# Mutating a minibinder against the LeuA allosteric domain

The target is a bacterial protein containing the allosteric (dimerisation) domain of 2-isopropylmalate synthase, LeuA.

Target sequence: MNNKYRMDKPPLTEATIRLYVGGNEVHTASMGDGPVNALDRALRKALTRFYPSLEEMELVDYKVRVLSGEHGTGAKVRVLIESRDHKCSWGTVGVSVNIIEASWQALVDSVNYKLMKDEKDK

Starting minibinder: DDDVVIFYIVIIIEEDEDDDDDDDGYGYYMEVTIILRPDGSVTQTVVVRRMPLRELRRILRELLRQ

Predicted complex (target, then binder):
């Protein structure tokens, strides 16, 4: 269908994070064209301060699928994220009835994989 | 039981073009607590709530109090 003529203004999504770690506070905010995008940008901005190698990471794809089939069981959402650095790419997944929680799971697992991989390469 | 990491996350979704009463926004508040113990064990707790924009703005104001 032709909904492309609404070209002037995507929905506004803003993610704000306040992070407390080791007596430090970090406050970041980012805009995105959806909740996952905004959350990813704000999260990576907050964490790169502590783990500079995360600057190498790039979210290269994500997919969201509703896992339904059983009415009334509470449809779950699966968020699949593909990430990359200079050396390889990897995928992570989150599943929840709440898309934000599913996205969080996939994003955190992606960061953890990068950090663990970088530790092995030392 | 020394290291605690806490994320307070506010996600606001607004759309004001088609319609327009500015009360239609909604989003999510998420709180993540991670406890890193000296023996290497980790505990994570995640709480997520969907909320209308007015409540999220109040929470955001409290978070930015500083």
């Amino acid at each position: 269908m032709n909904n492309k003529y609404r070209m002037d203004k995507p929905p506004l999504t803003e993610a704000t994070i306040r992070l407390y770690v080791g007596g430090n506070e970090v406050h970041t905010a980012s805009m995105g064209d959806g909740p996952v995008n905004a959350l990813d940008r704000a999260l990576r901005k907050a964490l790169t301060r502590f783990y500079p190698s995360l600057e190498e990471m790039e979210l290269v794809d994500y997919k969201v699928r509703v896992l339904s089939g059983e009415h009334g069981t509470g449809a779950k959402v699966r968020v699949l994220i593909e990430s990359r650095d200079h050396k390889c790419s990897w995928g992570t997944v989150g599943v929840s009835v709440n898309i934000i929680e599913a996205s969080w799971q996939a994003l955190v697992d992606s960061v953890n994989y990068k950090l663990m991989k970088d530790e092995k390469d030392k | 039981d020394d290291d605690v990491v806490i994320f307070y996350i506010v996600i606001i979704i607004e759309e004001d073009e088609d319609d327009d009463d500015d009360d239609d926004g909604y989003g999510y508040y998420m709180e993540v607590t991670i406890i890193l113990r000296p023996d290497g064990s980790v505990t994570q707790t995640v709480v997520v709530r969907r909320m209308p924009l007015r409540e999220l703005r109040r929470i955001l104001r409290e978070l930015l109090r500083q």

All structures and outcomes described here are computed predictions, and none has been measured experimentally.

1. The first candidate, F7Y/D16E/Y28F, scores far below the starting design. In that design, binder F7 on strand 1 grazes target R18 and L19, binder Y28 on strand 2 rests on target I100, and binder D16 lies in a loop without a lasting contact. The mutations look conservative, yet the candidate cannot be placed reliably on the target, so no new contacts show which is responsible.

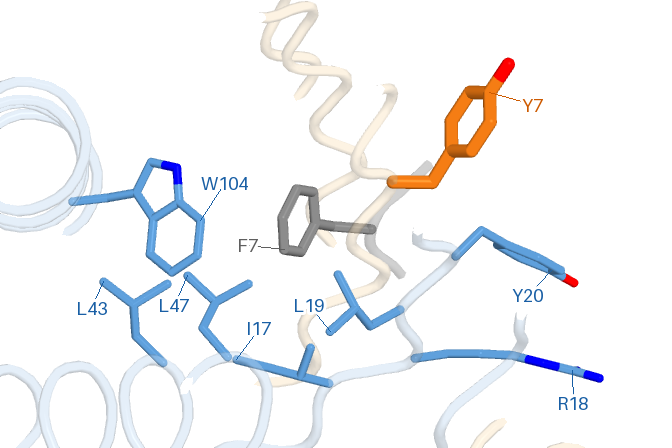
F7Y near target R18, L19 and Y20, with the old side chain gray, the new one orange and target residues blue. Only one of the repeated predictions is pictured each time, with dashes for its possible hydrogen bonds; only those that persist from model to model count as bonds in the text.

2. I6V/D16N/V48H is strongly disfavored by the calculation. It shortens binder I6, which only just reaches target L19 and Y20, and puts a polar ring on strand 3 where binder V48 meets target N98. Either could weaken the fit, but no dependable complex emerges to tell them apart.

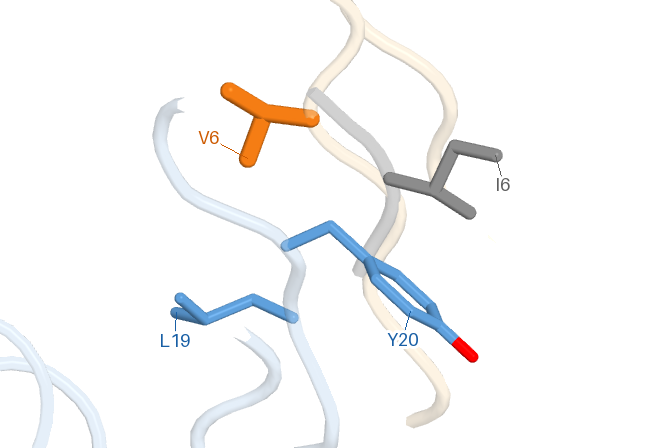
I6V beside target L19 and Y20.

3. With V10Y/I11P/E15R, predicted affinity decreases sharply. Binder V10 and I11 lie lightly along target E14 to T16, and the candidate loses any clear placement. Proline lacks an amide hydrogen and suits a strand poorly, making I11P a plausible, though not isolated, cause.

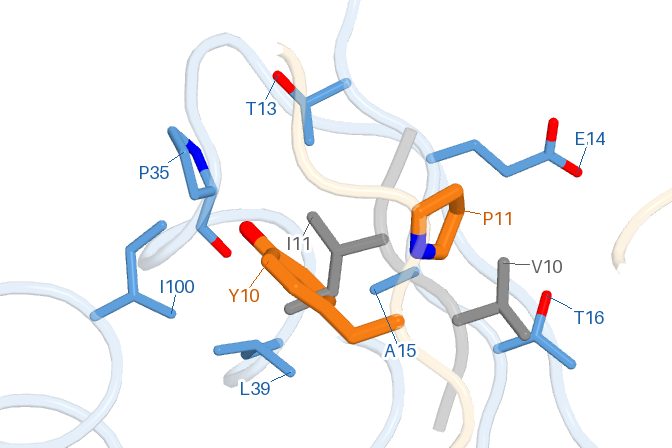
V10Y and I11P with target E14, A15 and T16.

4. I13S/Y28T/Q44Y is predicted to be very damaging. Small polar side chains replace the binder's isoleucine near target L12 and T13 and its ring on target I100, while a bulky tyrosine arrives near target W104. Lost hydrophobic surface may matter, but the new arrangement is too uncertain to read.

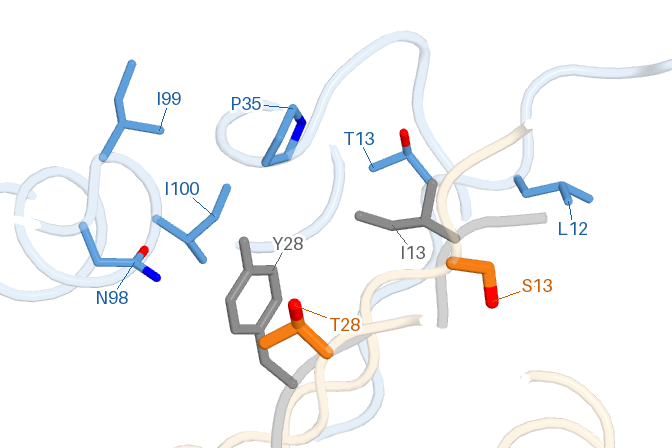
I13S and Y28T with target L12, T13, N98 and I100.

5. D16G/Q66N falls far below the incumbent, still the starting design. Binder D16 has no regular partner, and the terminal binder Q66 merely brushes target R18. These contacts do not explain why the complex becomes ill-defined.

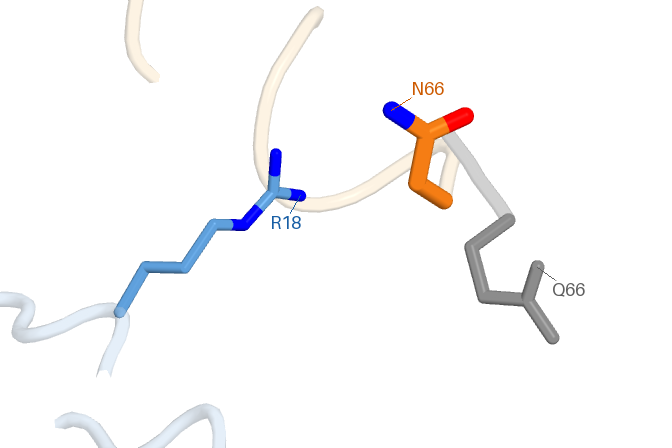
Q66N next to target R18.

6. Y8V/I13L is favored by the calculation and becomes the incumbent. Binder Y8 only skimmed target I17 and R18, whereas V8 settles against target L19 and W104. Binder L13 lies against target E14 and forms a backbone hydrogen bond with it. Binder I6, V10 and Y28 also gain packing, on target L19, W104 and N98 respectively. Strand 1 seems to seat more closely, although neither mutation can claim that alone.

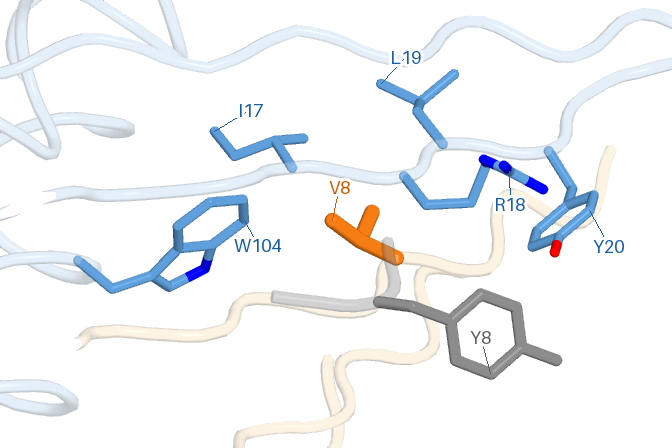
Y8V among target I17, R18, L19 and W104.

7. Predicted affinity decreases steeply for Y28M/M30L. In the incumbent, binder Y28 covers target N98 and I100, and binder M30 reaches across target I100, E101 and W104 on a helix. Both replacements are hydrophobic, yet no trustworthy binding mode remains, suggesting that this patch depends on side-chain shape too.

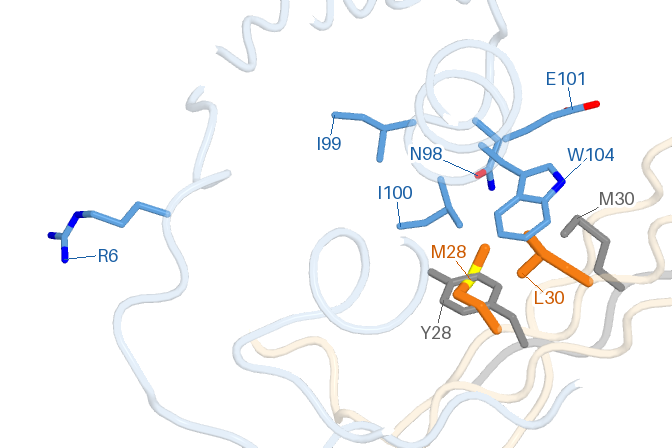
Y28M and M30L facing target N98, I100, E101 and W104.

8. I6F/F7R/V8F scores above the incumbent, and all three mutations are carried forward. Binder F6 keeps target L19 and V21 and extends to L47 and Y51. Binder F8 keeps target L19 and W104 and adds L43 and L47, while binder V10 picks up target I17. Binder R7 preserves the backbone bond and packing that F7 had with target Y20. The new rings probably fill the hydrophobic space between the target's strand and helices, though the mutations are not tested separately.

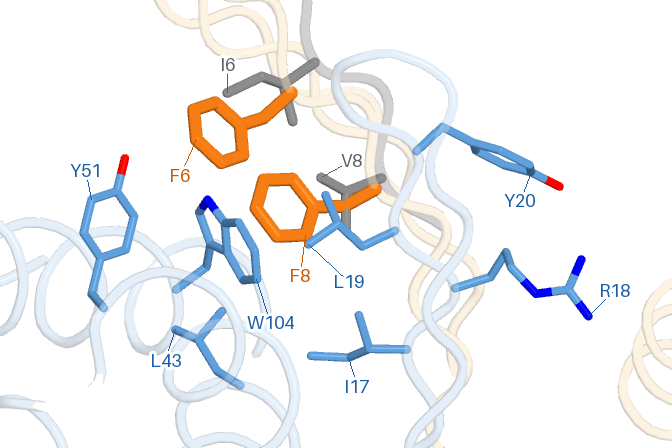
I6F and V8F with target L19, L43, Y51 and W104.

9. V10I/E15L/L36Q is predicted to be tolerated, with no real gain, so the incumbent stays. Binder I10 meets target I17 and W104 as valine did. Binder L15 keeps its backbone bond to target L12 and adds packing there, and binder D18 forms a salt bridge with target R6. These gains may be offset as binder F6 and F8 lose target L47 and Q36 gives up a faint contact with target Y51.

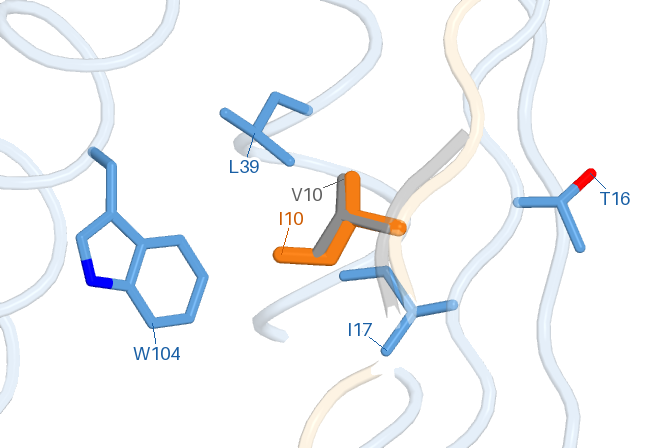
V10I beside target I17, L39 and W104.

10. The calculation heavily disfavors V48R/L63D. Both new charges find salt bridges, binder R48 with target E101 and binder D63 with target R18. However, these replace packing on target N98 and a backbone hydrogen bond to target R18, and binder F8, L13 and L64 lose their packing on target L47, E14 and H27. Ion pairs carry a desolvation cost and apparently do not repay those losses.

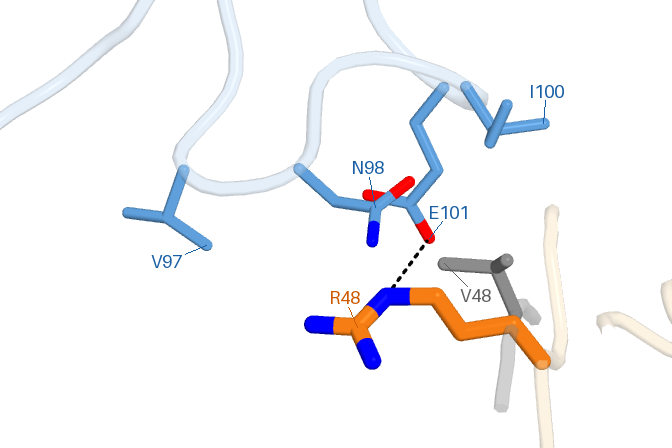
V48R near target N98, I100 and E101.

11. V4I/L13K/E14L leaves predicted affinity essentially unchanged and is not kept. Binder K13 retains the backbone bond and packing with target E14 and adds a salt bridge, its long aliphatic stem presumably standing in for leucine. Binder L14 rests on target T13 as glutamate did, binder I4 remains marginal to target V21, and binder L60 slips off target T16.

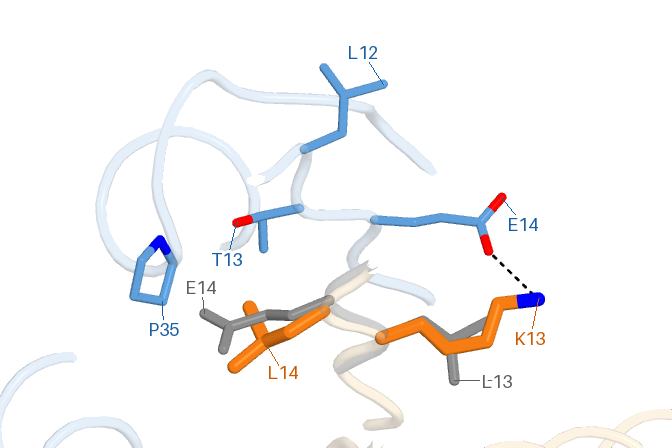
Binder mutations L13K and E14L along target L12, T13 and E14.

12. F6Y/F8H/L60G scores far below the incumbent. The binder's rings on the patch around target L19 and L47 both become more polar, and glycine removes the binder helix's side-chain contact with target T16. No reliable complex results. Burying polar groups and loosening the helix are both reasonable suspects.

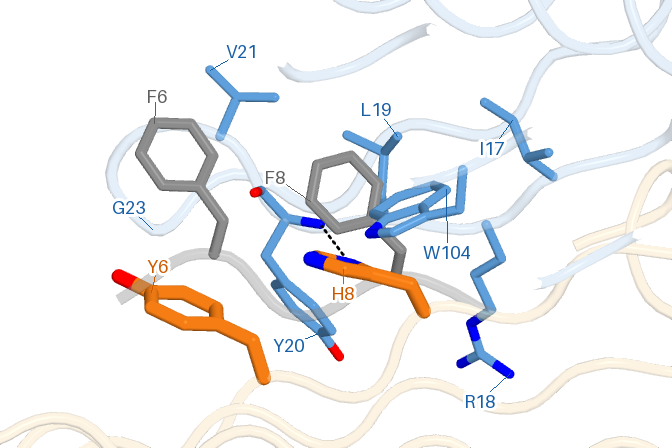
F6Y and F8H with target L19, V21 and W104.

13. E17Q/L36F/V48L scores level with the incumbent, which is retained. Binder Q17 now hydrogen-bonds to the backbone of target P10 and leans on target L12. Binder L48 spans target N98 and I100, while binder Y28 loses N98, and binder F36 stays peripheral, near target N112. The extra contacts at the rim seem to add little.

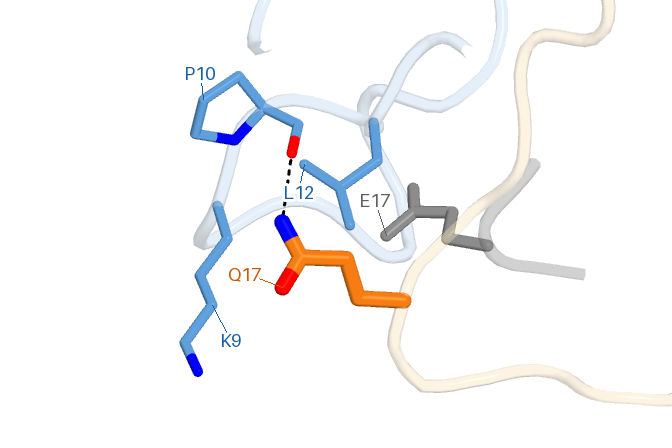
E17Q near target K9, P10 and L12, with the old binder laid onto the new pose.

14. Predicted affinity decreases with L13A/L63Y. Binder A13 keeps the backbone bond to target E14 but not the packing that leucine and lysine supply. Binder Y63 loses the backbone hydrogen bond to target R18 and hardly reaches it. Either loss could be responsible, and a new contact between binder I12 and target L39 does not compensate.

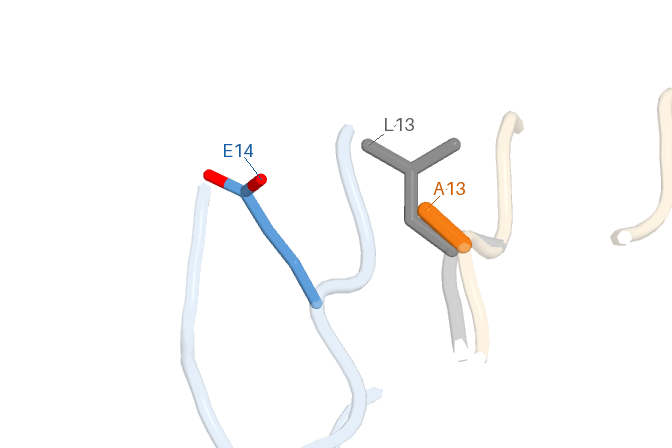
L13A opposite target E14.

15. F6I/Q44R is predicted to be severely damaging. It removes the binder ring that reaches target L47 and Y51 and the glutamine that hydrogen-bonds to target W104, and the binder's placement becomes uncertain. Earlier incumbents form a modelled complex with I6, so Q44R or the combination may well contribute.

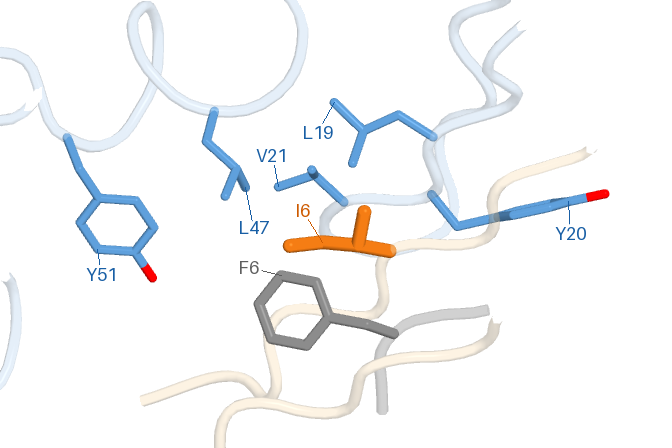
F6I among target L19, V21, L47 and Y51.

16. I9A/E17V/L64M is disfavored by the calculation. Binder A9 still pairs with the backbone of target R18, binder M64 still sits on target H27, and binder V17 gains target P11, but binder R7 no longer packs against target Y20. Alanine favors strands less than isoleucine does, which may loosen this stretch, though the result does not single it out.

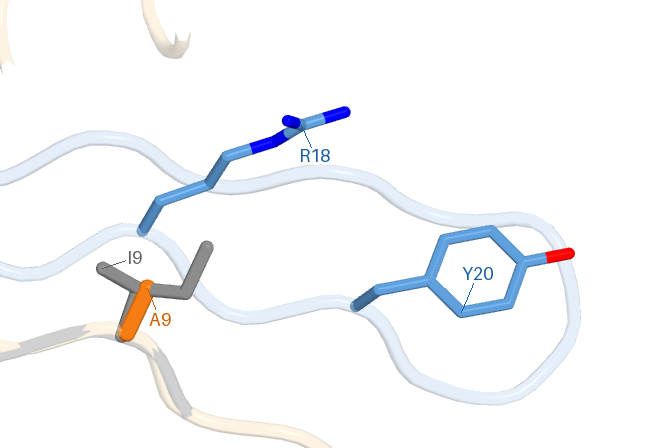
I9A beside target R18 and Y20.

The best design is candidate 8, which carries I6F/F7R/Y8F/I13L relative to the start and scores far above it.

Final sequence: DDDVVFRFIVIILEEDEDDDDDDDGYGYYMEVTIILRPDGSVTQTVVVRRMPLRELRRILRELLRQ

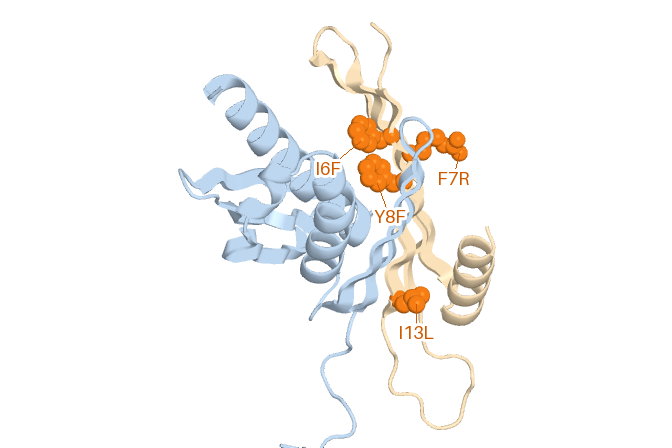
The final complex, with the target pale blue, the binder pale orange and side chains that differ from the start as orange spheres.

The predictions favor a binder that pairs a strand with the target's own, with binder R7, I9, I11, L13 and E15 bonding backbone to backbone with target Y20, R18, T16, E14 and L12. That strand should present hydrophobic side chains to the target's nonpolar face: phenylalanines at binder positions 6 and 8 for target L19, V21, L43, L47, Y51 and W104, and valine or isoleucine at position 10. Binder position 13 appears to want a side chain that can pack on target E14, such as leucine or lysine.

Alongside, binder Y28, M30, V32, Q44, V46 and V48 cover target N98, I100, E101 and W104, and are best kept, although leucine is tolerated at 48. The binder's helix adds L60, L63 and L64 against target T16, R18 and H27.

The disfavored candidates suggest avoiding proline or alanine in the pairing strand, more polar rings at binder positions 6 and 8, and salt bridges gained at the expense of packing. Extra loop contacts bring no clear predicted benefit. Because every candidate combines mutations, each of these single-position preferences remains an inference.